Target, a DinB family protein from Alphaproteobacteria: MSYKPTACEMARYNQWQNEKLLGVCDTLSLEDLEEDRGLFFGSILATLDHILHVDQTLLGMAKTGNIPAFDPTVRQSETYDGFKQSRGTLDDEIIDFFESTSESWFDDILSFDSEQLGRERHLPRWFYIAQMFNHQTHHRSQITSELHRMGIDYGNTDMPYNPLTPY

Starting binder, a nanobody (VHH): QVQLAETGGGLVQPGGARTLSCAASESISRFFSMGWYRQAPGKPRELVAEIFTSGRINYGDSLKGRFTISRDNAANTVNLQMNNLAPEDTALYYCNARKVDFFFGQKYWGQGTQVTVSS

Folding the sequences together gives this model.
């Protein structure tokens, strides 16, 4: 069984969750979105931007086999509207890419040397894609936890309720 | 390999003050955050203070007002000023540094410096 069916379902889940979170964020002021709430990246919007940045980086690395420059202090979007456009565009691209990609693509070994680890890593592409989804869920949960504390309903997060699921 | 070296520990009287200093083997500007944790015997390690590259500061819940973290770029150190020390502040104090990575978040720890508050 290849990773492709899982990647496609997680890509649709990612899009569904992002659309719901952005729907909630649309009801908040820019001041609320940028307020330092004690999250690891400070604010809700900074956390969202970080997820976008890592998604772009991990997907790019998985496609090219190259390690792009990564500076976590650099915002990818200057405005909330710019962020929404970039997030939506990327979510469509992720779905389209995984739906068109061969099953064997996920099994090919990708090698990369991490100075932080002091060693070279040799892992199949699906491992990096799984990390992208894992990272998304981790940081989205930081945001939904804060929304819960604020008394804001962020909807259902369980995968079986995704209306984009083809069954 | 990043190395962190703590200094400034030792014995202090109740009500006293002490400054801990953490030096890094590379520029402190390369870390997303640096900070201090402490661990008393038989207790979990707990956050004391953390300063981010942005200048944002996070203090442990029980420590506000008594402890101050600061960055000294010229000395390449992150410092913890501790005031009005009490016996419950007795612990091994560790410097921590974090690099945020698209793939791996890396944490680095010093060996720790003992602060003992007793009469």
């Amino acid at each position: 069984m290849s990773y492709k069916p899982t990647a496609c379902e997680m890509a649709r889940y990612n899009q569904w969750q992002n659309e719901k979170l952005l729907g909630v964020c649309d009801t908040l002021s820019l001041e609320d979105l940028e307020e330092d709430r004690g999250l690891f990246f400070g604010s809700i919007l900074a956390t969202l931007d970080h997820i976008l940045h890592v998604d772009q980086t991990l997907l790019g690395m998985a496609k090219t086999g190259n390690i792009p420059a990564f500076d976590p202090t650099v915002r990818q979007s200057e405005t909330y509207d710019g962020f929404k456009q970039s997030r939506g565009t990327l979510d469509d691209e992720i779905i389209d890419f995984f739906e068109s990609t061969s099953e064997s693509w996920f099994d090919d070994i990708l090698s990369f040397d991490s100075e932080q680890l002091g060693r070279e890593r040799h892992l199949p592409r699906w491992f990096y894609i799984a990390q992208m989804f894992n990272h998304q869920t981790h940081h989205r949960s930081q945001i939904t936890s804060e929304l819960h504390r604020m008394g804001i309903d962020y909807g259902n997060t369980d995968m079986p309720y995704n209306p984009l699921t083809p069954y | 390999q990043v190395q962190l070296a703590e200094t400034g520990g030792g014995l202090v009287q109740p009500g006293g003050a002490r400054t801990l200093s953490c030096a890094a083997s590379e520029s402190i500007s390369r870390f997303f955050s640096m900070g201090w944790y402490r661990q008393a015997p038989g207790k979990p390690r707990e956050l004391v203070a953390e300063i981010f590259t942005s200048g944002r500061i996070n203090y442990g819940d029980s420590l506000k007002g008594r402890f101050t973290i600061s960055r000294d770029n010229a000395a390449n150190t992150v410092n913890l000023q501790m005031n009005n020390l009490a016996p419950e502040d007795t612990a091994l104090y560790y410097c921590n540094a974090r690099k945020v990575d698209f793939f791996f978040g890396q944490k680095y720890w010093g060996q720790g410096t003992q602060v003992t508050v007793s009469s």

The site combines target helices bearing H50, V54, T57, L58, Y128, H135 and H139 with strand residue F112 and loops bearing D36, F40, F41, F70, P72, E115 and Q116. The nanobody meets it mainly through CDR3, with further contacts from CDR1 and CDR2. Numbering runs sequentially along each chain rather than following an antibody scheme.

All structures and binding effects here are computed, not measured in a laboratory. Each variant is built on and compared with the baseline, the best design up to that point.

Is F104E a gain-of-affinity substitution?

Prediction: No, it reduces affinity. The binder's F104, in CDR3, rests against target F112, and with glutamate the model cannot place the binder reliably. A charged carboxylate is probably a poor replacement for a ring in this nonpolar contact.

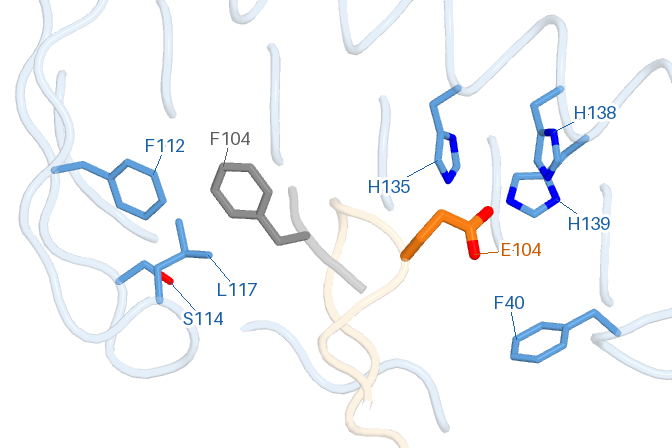
F104E laid onto the earlier design's pose near target F112, L117 and H138, with the old side chain gray, the new one orange and target residues blue. The close-ups each come from a single predicted structure, whose polar contacts are dashed; the text follows the consensus of the predictions, so the two can differ.

Does F32S damage the interface between this binder and the target?

Prediction: Yes, binding likely suffers. In CDR1, F32 nestles against target F40, F41 and P72, whereas the serine variant has no dependable binding geometry. A small polar side chain presumably cannot cover this cluster of rings.

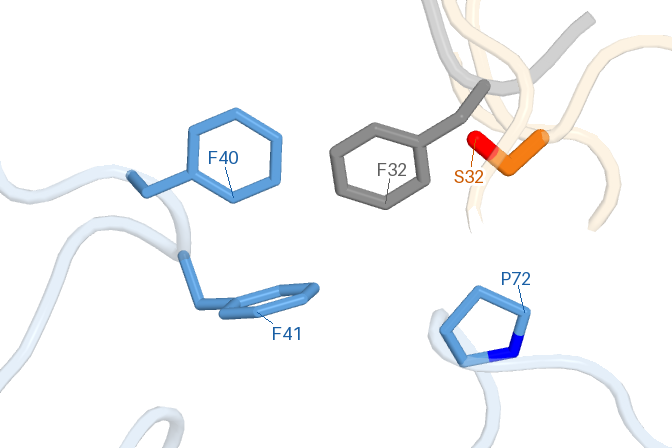
F32S beside target F40, F41 and P72.

Would F102I/K107A help or hurt the interaction with the target?

Prediction: Help, and greatly. In CDR3, F102 lies against target T57, L58, M61, I67, F70 and F112. Isoleucine keeps T57, L58 and F70 and adds V54. K107 has no lasting contact, while A107 grazes target F40.

The binder also repositions: its R98 gains a hydrogen bond to the target's F40 backbone, and its N58 bonds to target D36 as its R56 loses a salt bridge there. A branched side chain may suit the helical surface better, but neither substitution can be credited alone. Both enter the baseline.

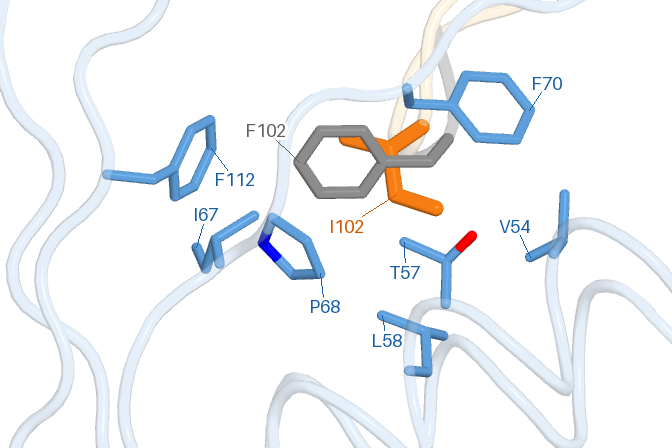
F102I among target V54, T57, L58, I67, F70 and F112.

Does T53L raise, lower or preserve binding to the target?

Prediction: It lowers it sharply. T53 in CDR2 only brushes target T73, and leucine presses against it more fully. However, the binder's N58 and R98 lose their hydrogen bonds to the target, even as the R56 salt bridge returns. The added bulk may disturb the fit nearby.

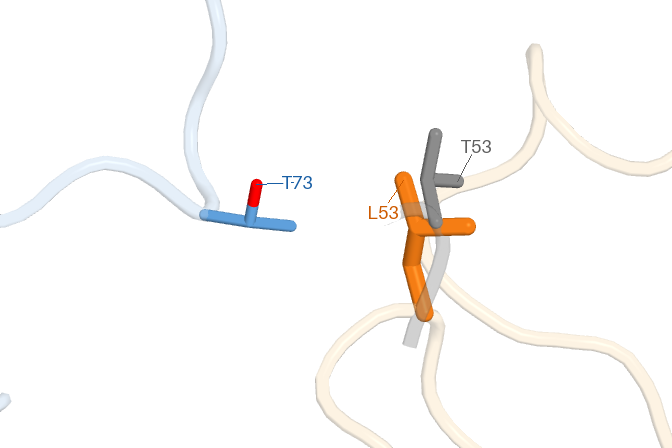
T53L next to target T73.

Does V100F bring a gain in affinity?

Prediction: No, it reduces affinity greatly. V100 in CDR3 fits against target F40, F41 and P72, and with phenylalanine no convincing complex emerges. Both side chains are hydrophobic, so the likely problem is room for a ring.

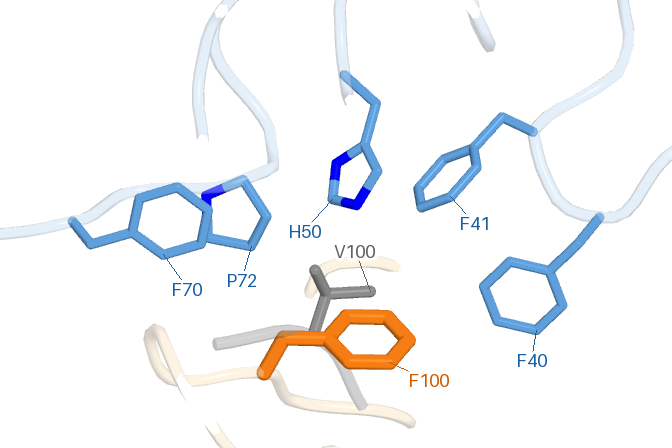
V100F among target F40, F41, H50, F70 and P72.

Can you tell whether D101G/G105A damages the interface?

Prediction: Yes, binding likely suffers badly. In CDR3, D101 skims target F70, and G101 skims both F70 and Q116. G105 lightly touches target F40, while A105 makes no consistent contact. The binder moves, and its R30 loses a salt bridge to target E115. Adding one glycine and removing another could reshape the loop, though their effects cannot be separated.

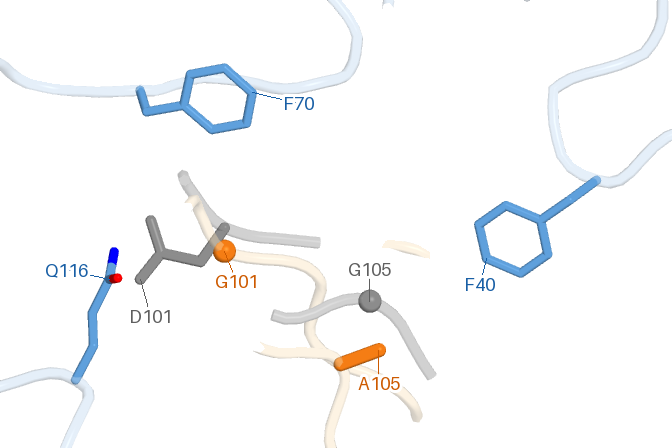
D101G/G105A with target F40, F70 and Q116.

Would F104L help or hurt binding?

Prediction: Hurt, by a wide margin. In the current baseline, F104 leans on target Q116. Leucine makes only glancing contact with Q116, H138 and H139, and the binder shifts, losing the hydrogen bonds from its N58 and R98. Hydrophobicity alone seems insufficient here, and the flat ring may matter.

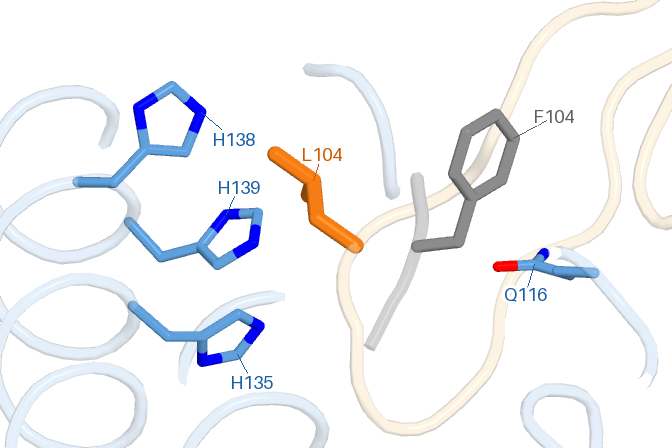
F104L near target Q116, H135, H138 and H139.

Does R30K raise, lower or preserve affinity?

Prediction: It roughly preserves it. Arginine and lysine at this CDR1 position both form a salt bridge with target E115, so either positive group appears to serve. The binder's D101 also comes close to E115, a pairing of like charges. The baseline keeps R30.

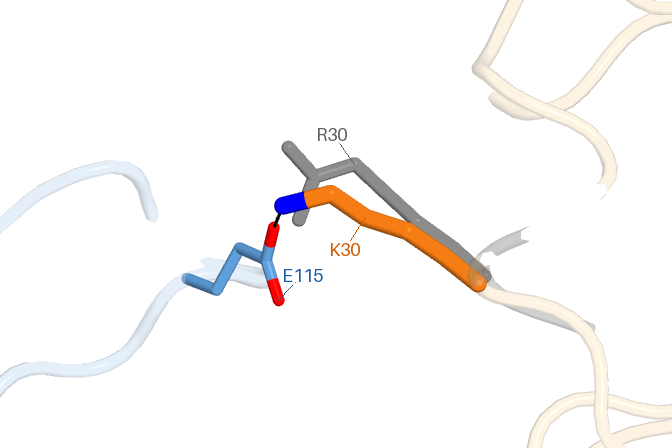
R30K beside target E115.

Is F104W a gain-of-affinity substitution?

Prediction: No, affinity falls. Phenylalanine's packing against target Q116 gives way to a backbone hydrogen bond with that residue. The binder settles differently, and again its N58 and R98 lose their hydrogen bonds. Tryptophan does less harm than leucine, consistent with a preference for a ring, but it may be too large.

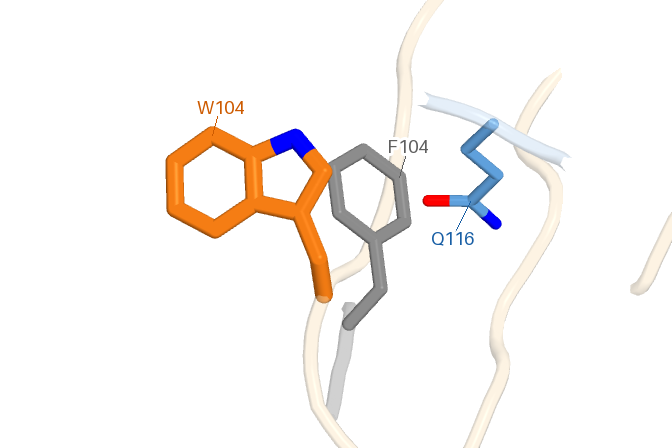
F104W beside target Q116.

Does F32G damage the interface?

Prediction: Yes, binding likely suffers severely. The binder's F32 now covers target F41, P72 and T73, and with glycine the model finds no trustworthy placement. Together with the serine result, this suggests that CDR1 needs a substantial nonpolar side chain here.

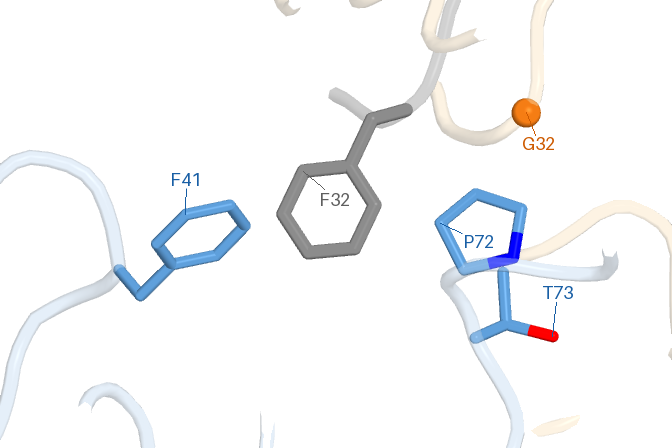
F32G with target F41, P72 and T73.

Would F104T help or hurt the interaction?

Prediction: Hurt, considerably. Threonine hydrogen-bonds to target Q116 where phenylalanine packs against it, and the salt bridge between binder R30 and target E115 disappears. A new polar contact apparently cannot make up for the ring's broad surface.

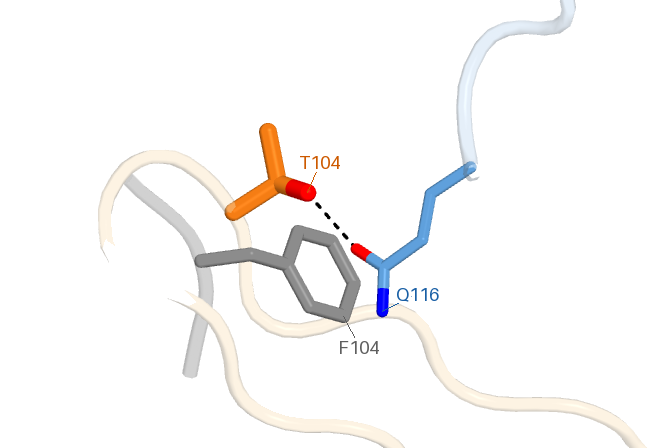
F104T next to target Q116.

Does G105E raise, lower or preserve binding?

Prediction: It raises it substantially. Glycine at this CDR3 position hardly reaches target F40. Glutamate lies along target F40, F41 and H50 and hydrogen-bonds to H50, H135 and H139. Its methylene groups can rest on the rings while its carboxylate accepts bonds from the histidines, which probably outweighs the lost bond between binder N58 and target D36. G105E joins the baseline.

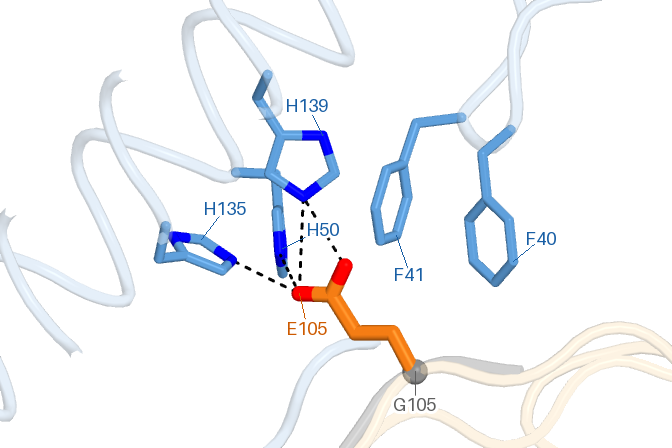
G105E among target F40, F41, H50, H135 and H139.

Does E105S bring a gain in affinity?

Prediction: No, it reduces affinity. Serine still sits against target F40 but gives up glutamate's contact with F41 and its bonds to H50, H135 and H139. It is probably too short to reach the histidines, and the restored bond from binder N58 does not compensate.

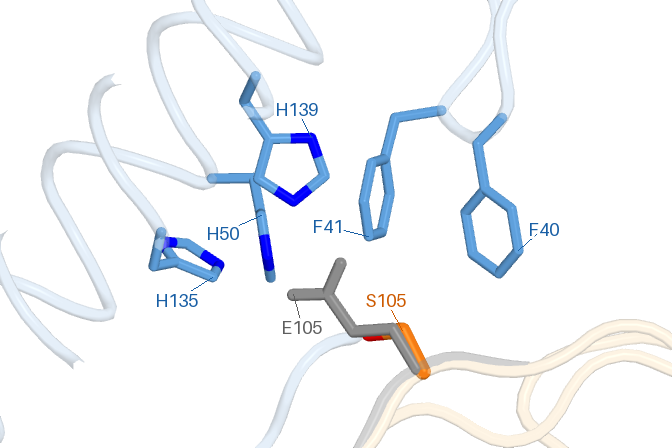
E105S with target F40, F41, H50, H135 and H139.

Can you tell whether Y108I damages the interface?

Prediction: Yes, binding likely weakens. Neither tyrosine nor isoleucine at this CDR3 position stays in touch with the target, so direct contacts do not explain the result. Binder E105 does lose its packing against target F40, hinting that Y108 supports the loop's shape.

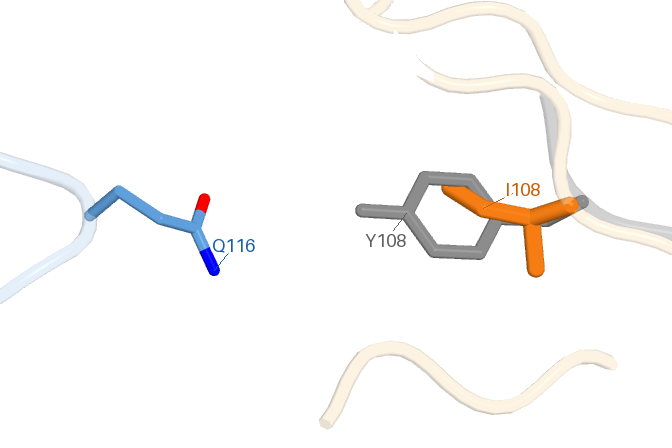
Y108I with target Q116.

Would E105N help or hurt binding?

Prediction: Hurt, and heavily. Asparagine just grazes target F40 and makes none of glutamate's bonds to H50, H135 and H139. Binder V100 also slips away from target F41. Like serine, asparagine is polar but shorter and neutral, so reach, negative charge or both appear to be needed.

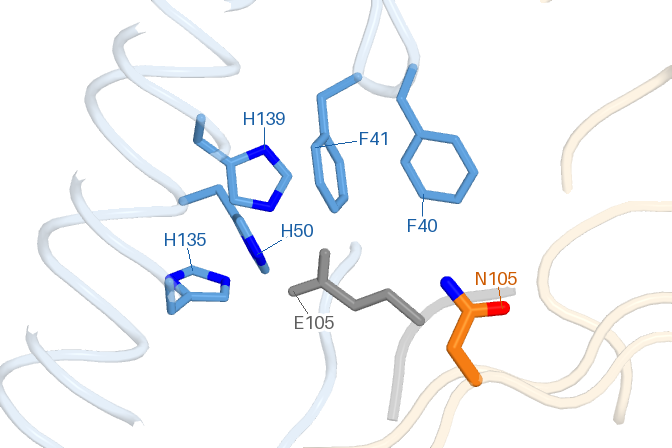
E105N near target F40, F41, H50, H135 and H139.

Does R98K raise, lower or preserve binding to the target?

Prediction: It raises it. Both residues at this CDR3 position lie against target F40 and hydrogen-bond to its backbone, so the contacts leave the gain unexplained. Lysine's smaller charged tip may simply fit more easily. R98K is carried into the baseline.

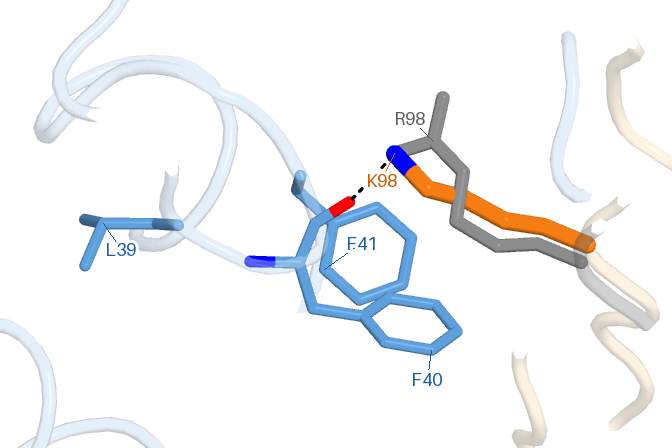
R98K beside target L39, F40 and F41.

Is V100Y a gain-of-affinity substitution?

Prediction: No, affinity drops steeply. Tyrosine keeps valine's contacts with target F41 and P72, loses F40 and extends to H50 and F70. Binder D101 also approaches the similarly charged target E115. As with phenylalanine, the ring probably crowds a space suited to valine.

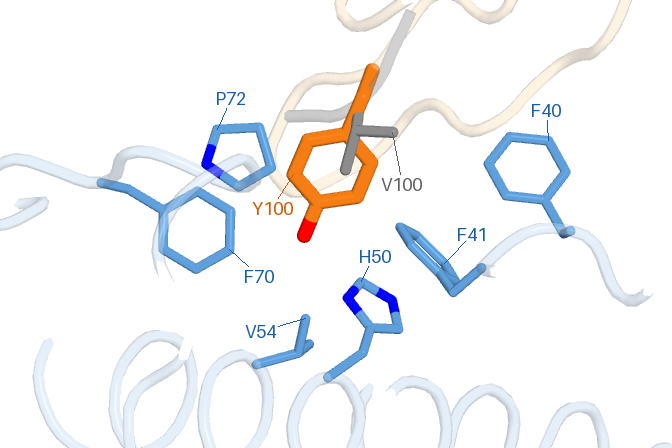
V100Y among target F40, F41, H50, V54, F70 and P72.

Does F103S damage the interface?

Prediction: Yes, binding likely suffers greatly. F103 in CDR3 fills a hydrophobic patch formed by target L58, I67, F112 and Y128. With serine the binder's position becomes uncertain, presumably because a major nonpolar anchor is gone.

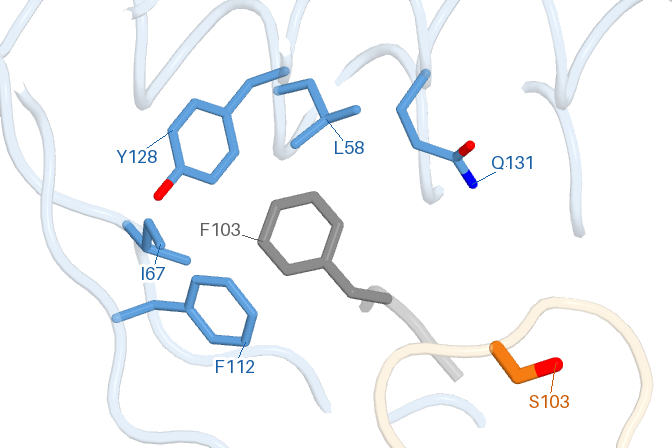
F103S laid onto the earlier design's pose, with target L58, I67, F112, Y128 and Q131.

The best design overall carries R98K/F102I/G105E/K107A. Its interface is modelled with confidence, and it is predicted to bind far better than the starting nanobody.

Final sequence: QVQLAETGGGLVQPGGARTLSCAASESISRFFSMGWYRQAPGKPRELVAEIFTSGRINYGDSLKGRFTISRDNAANTVNLQMNNLAPEDTALYYCNAKKVDIFFEQAYWGQGTQVTVSS

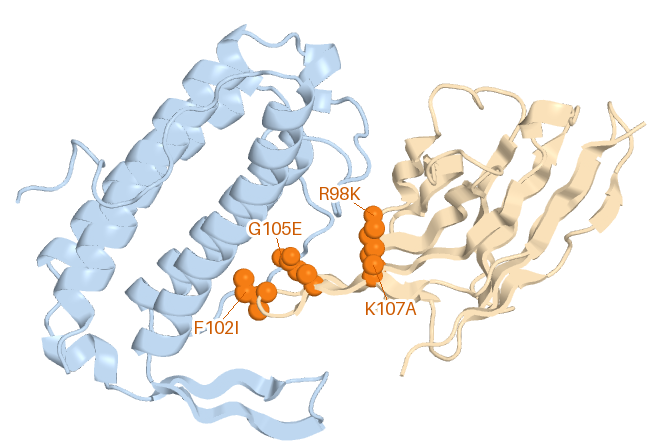
The whole final complex, with the target pale blue, the binder pale orange and side chains that differ from the start as orange spheres.

For this target, the predictions favor a binder that combines well-fitted hydrophobic side chains with a glutamate at position 105, reaching target H50, H135 and H139. They favor phenylalanine at binder position 32 against target F41 and P72, at 103 in the patch around L58 and F112, and at 104 against Q116. Compact valine suits position 100, beside target F40 and F41. Isoleucine at 102 sits against target V54, T57 and L58, although its benefit is seen only together with alanine at 107. Lysine is preferred at binder position 98, by the target's F40 backbone, while either arginine or lysine at 30 pairs with target E115.

The predictions argue against small side chains at binder positions 32 and 103, rings at 100, short neutral residues at 105, and every tested replacement of F104. They also disfavor leucine at 53, isoleucine at 108 and the D101G/G105A pair. An added contact is worth judging by what happens to the rest of the interface.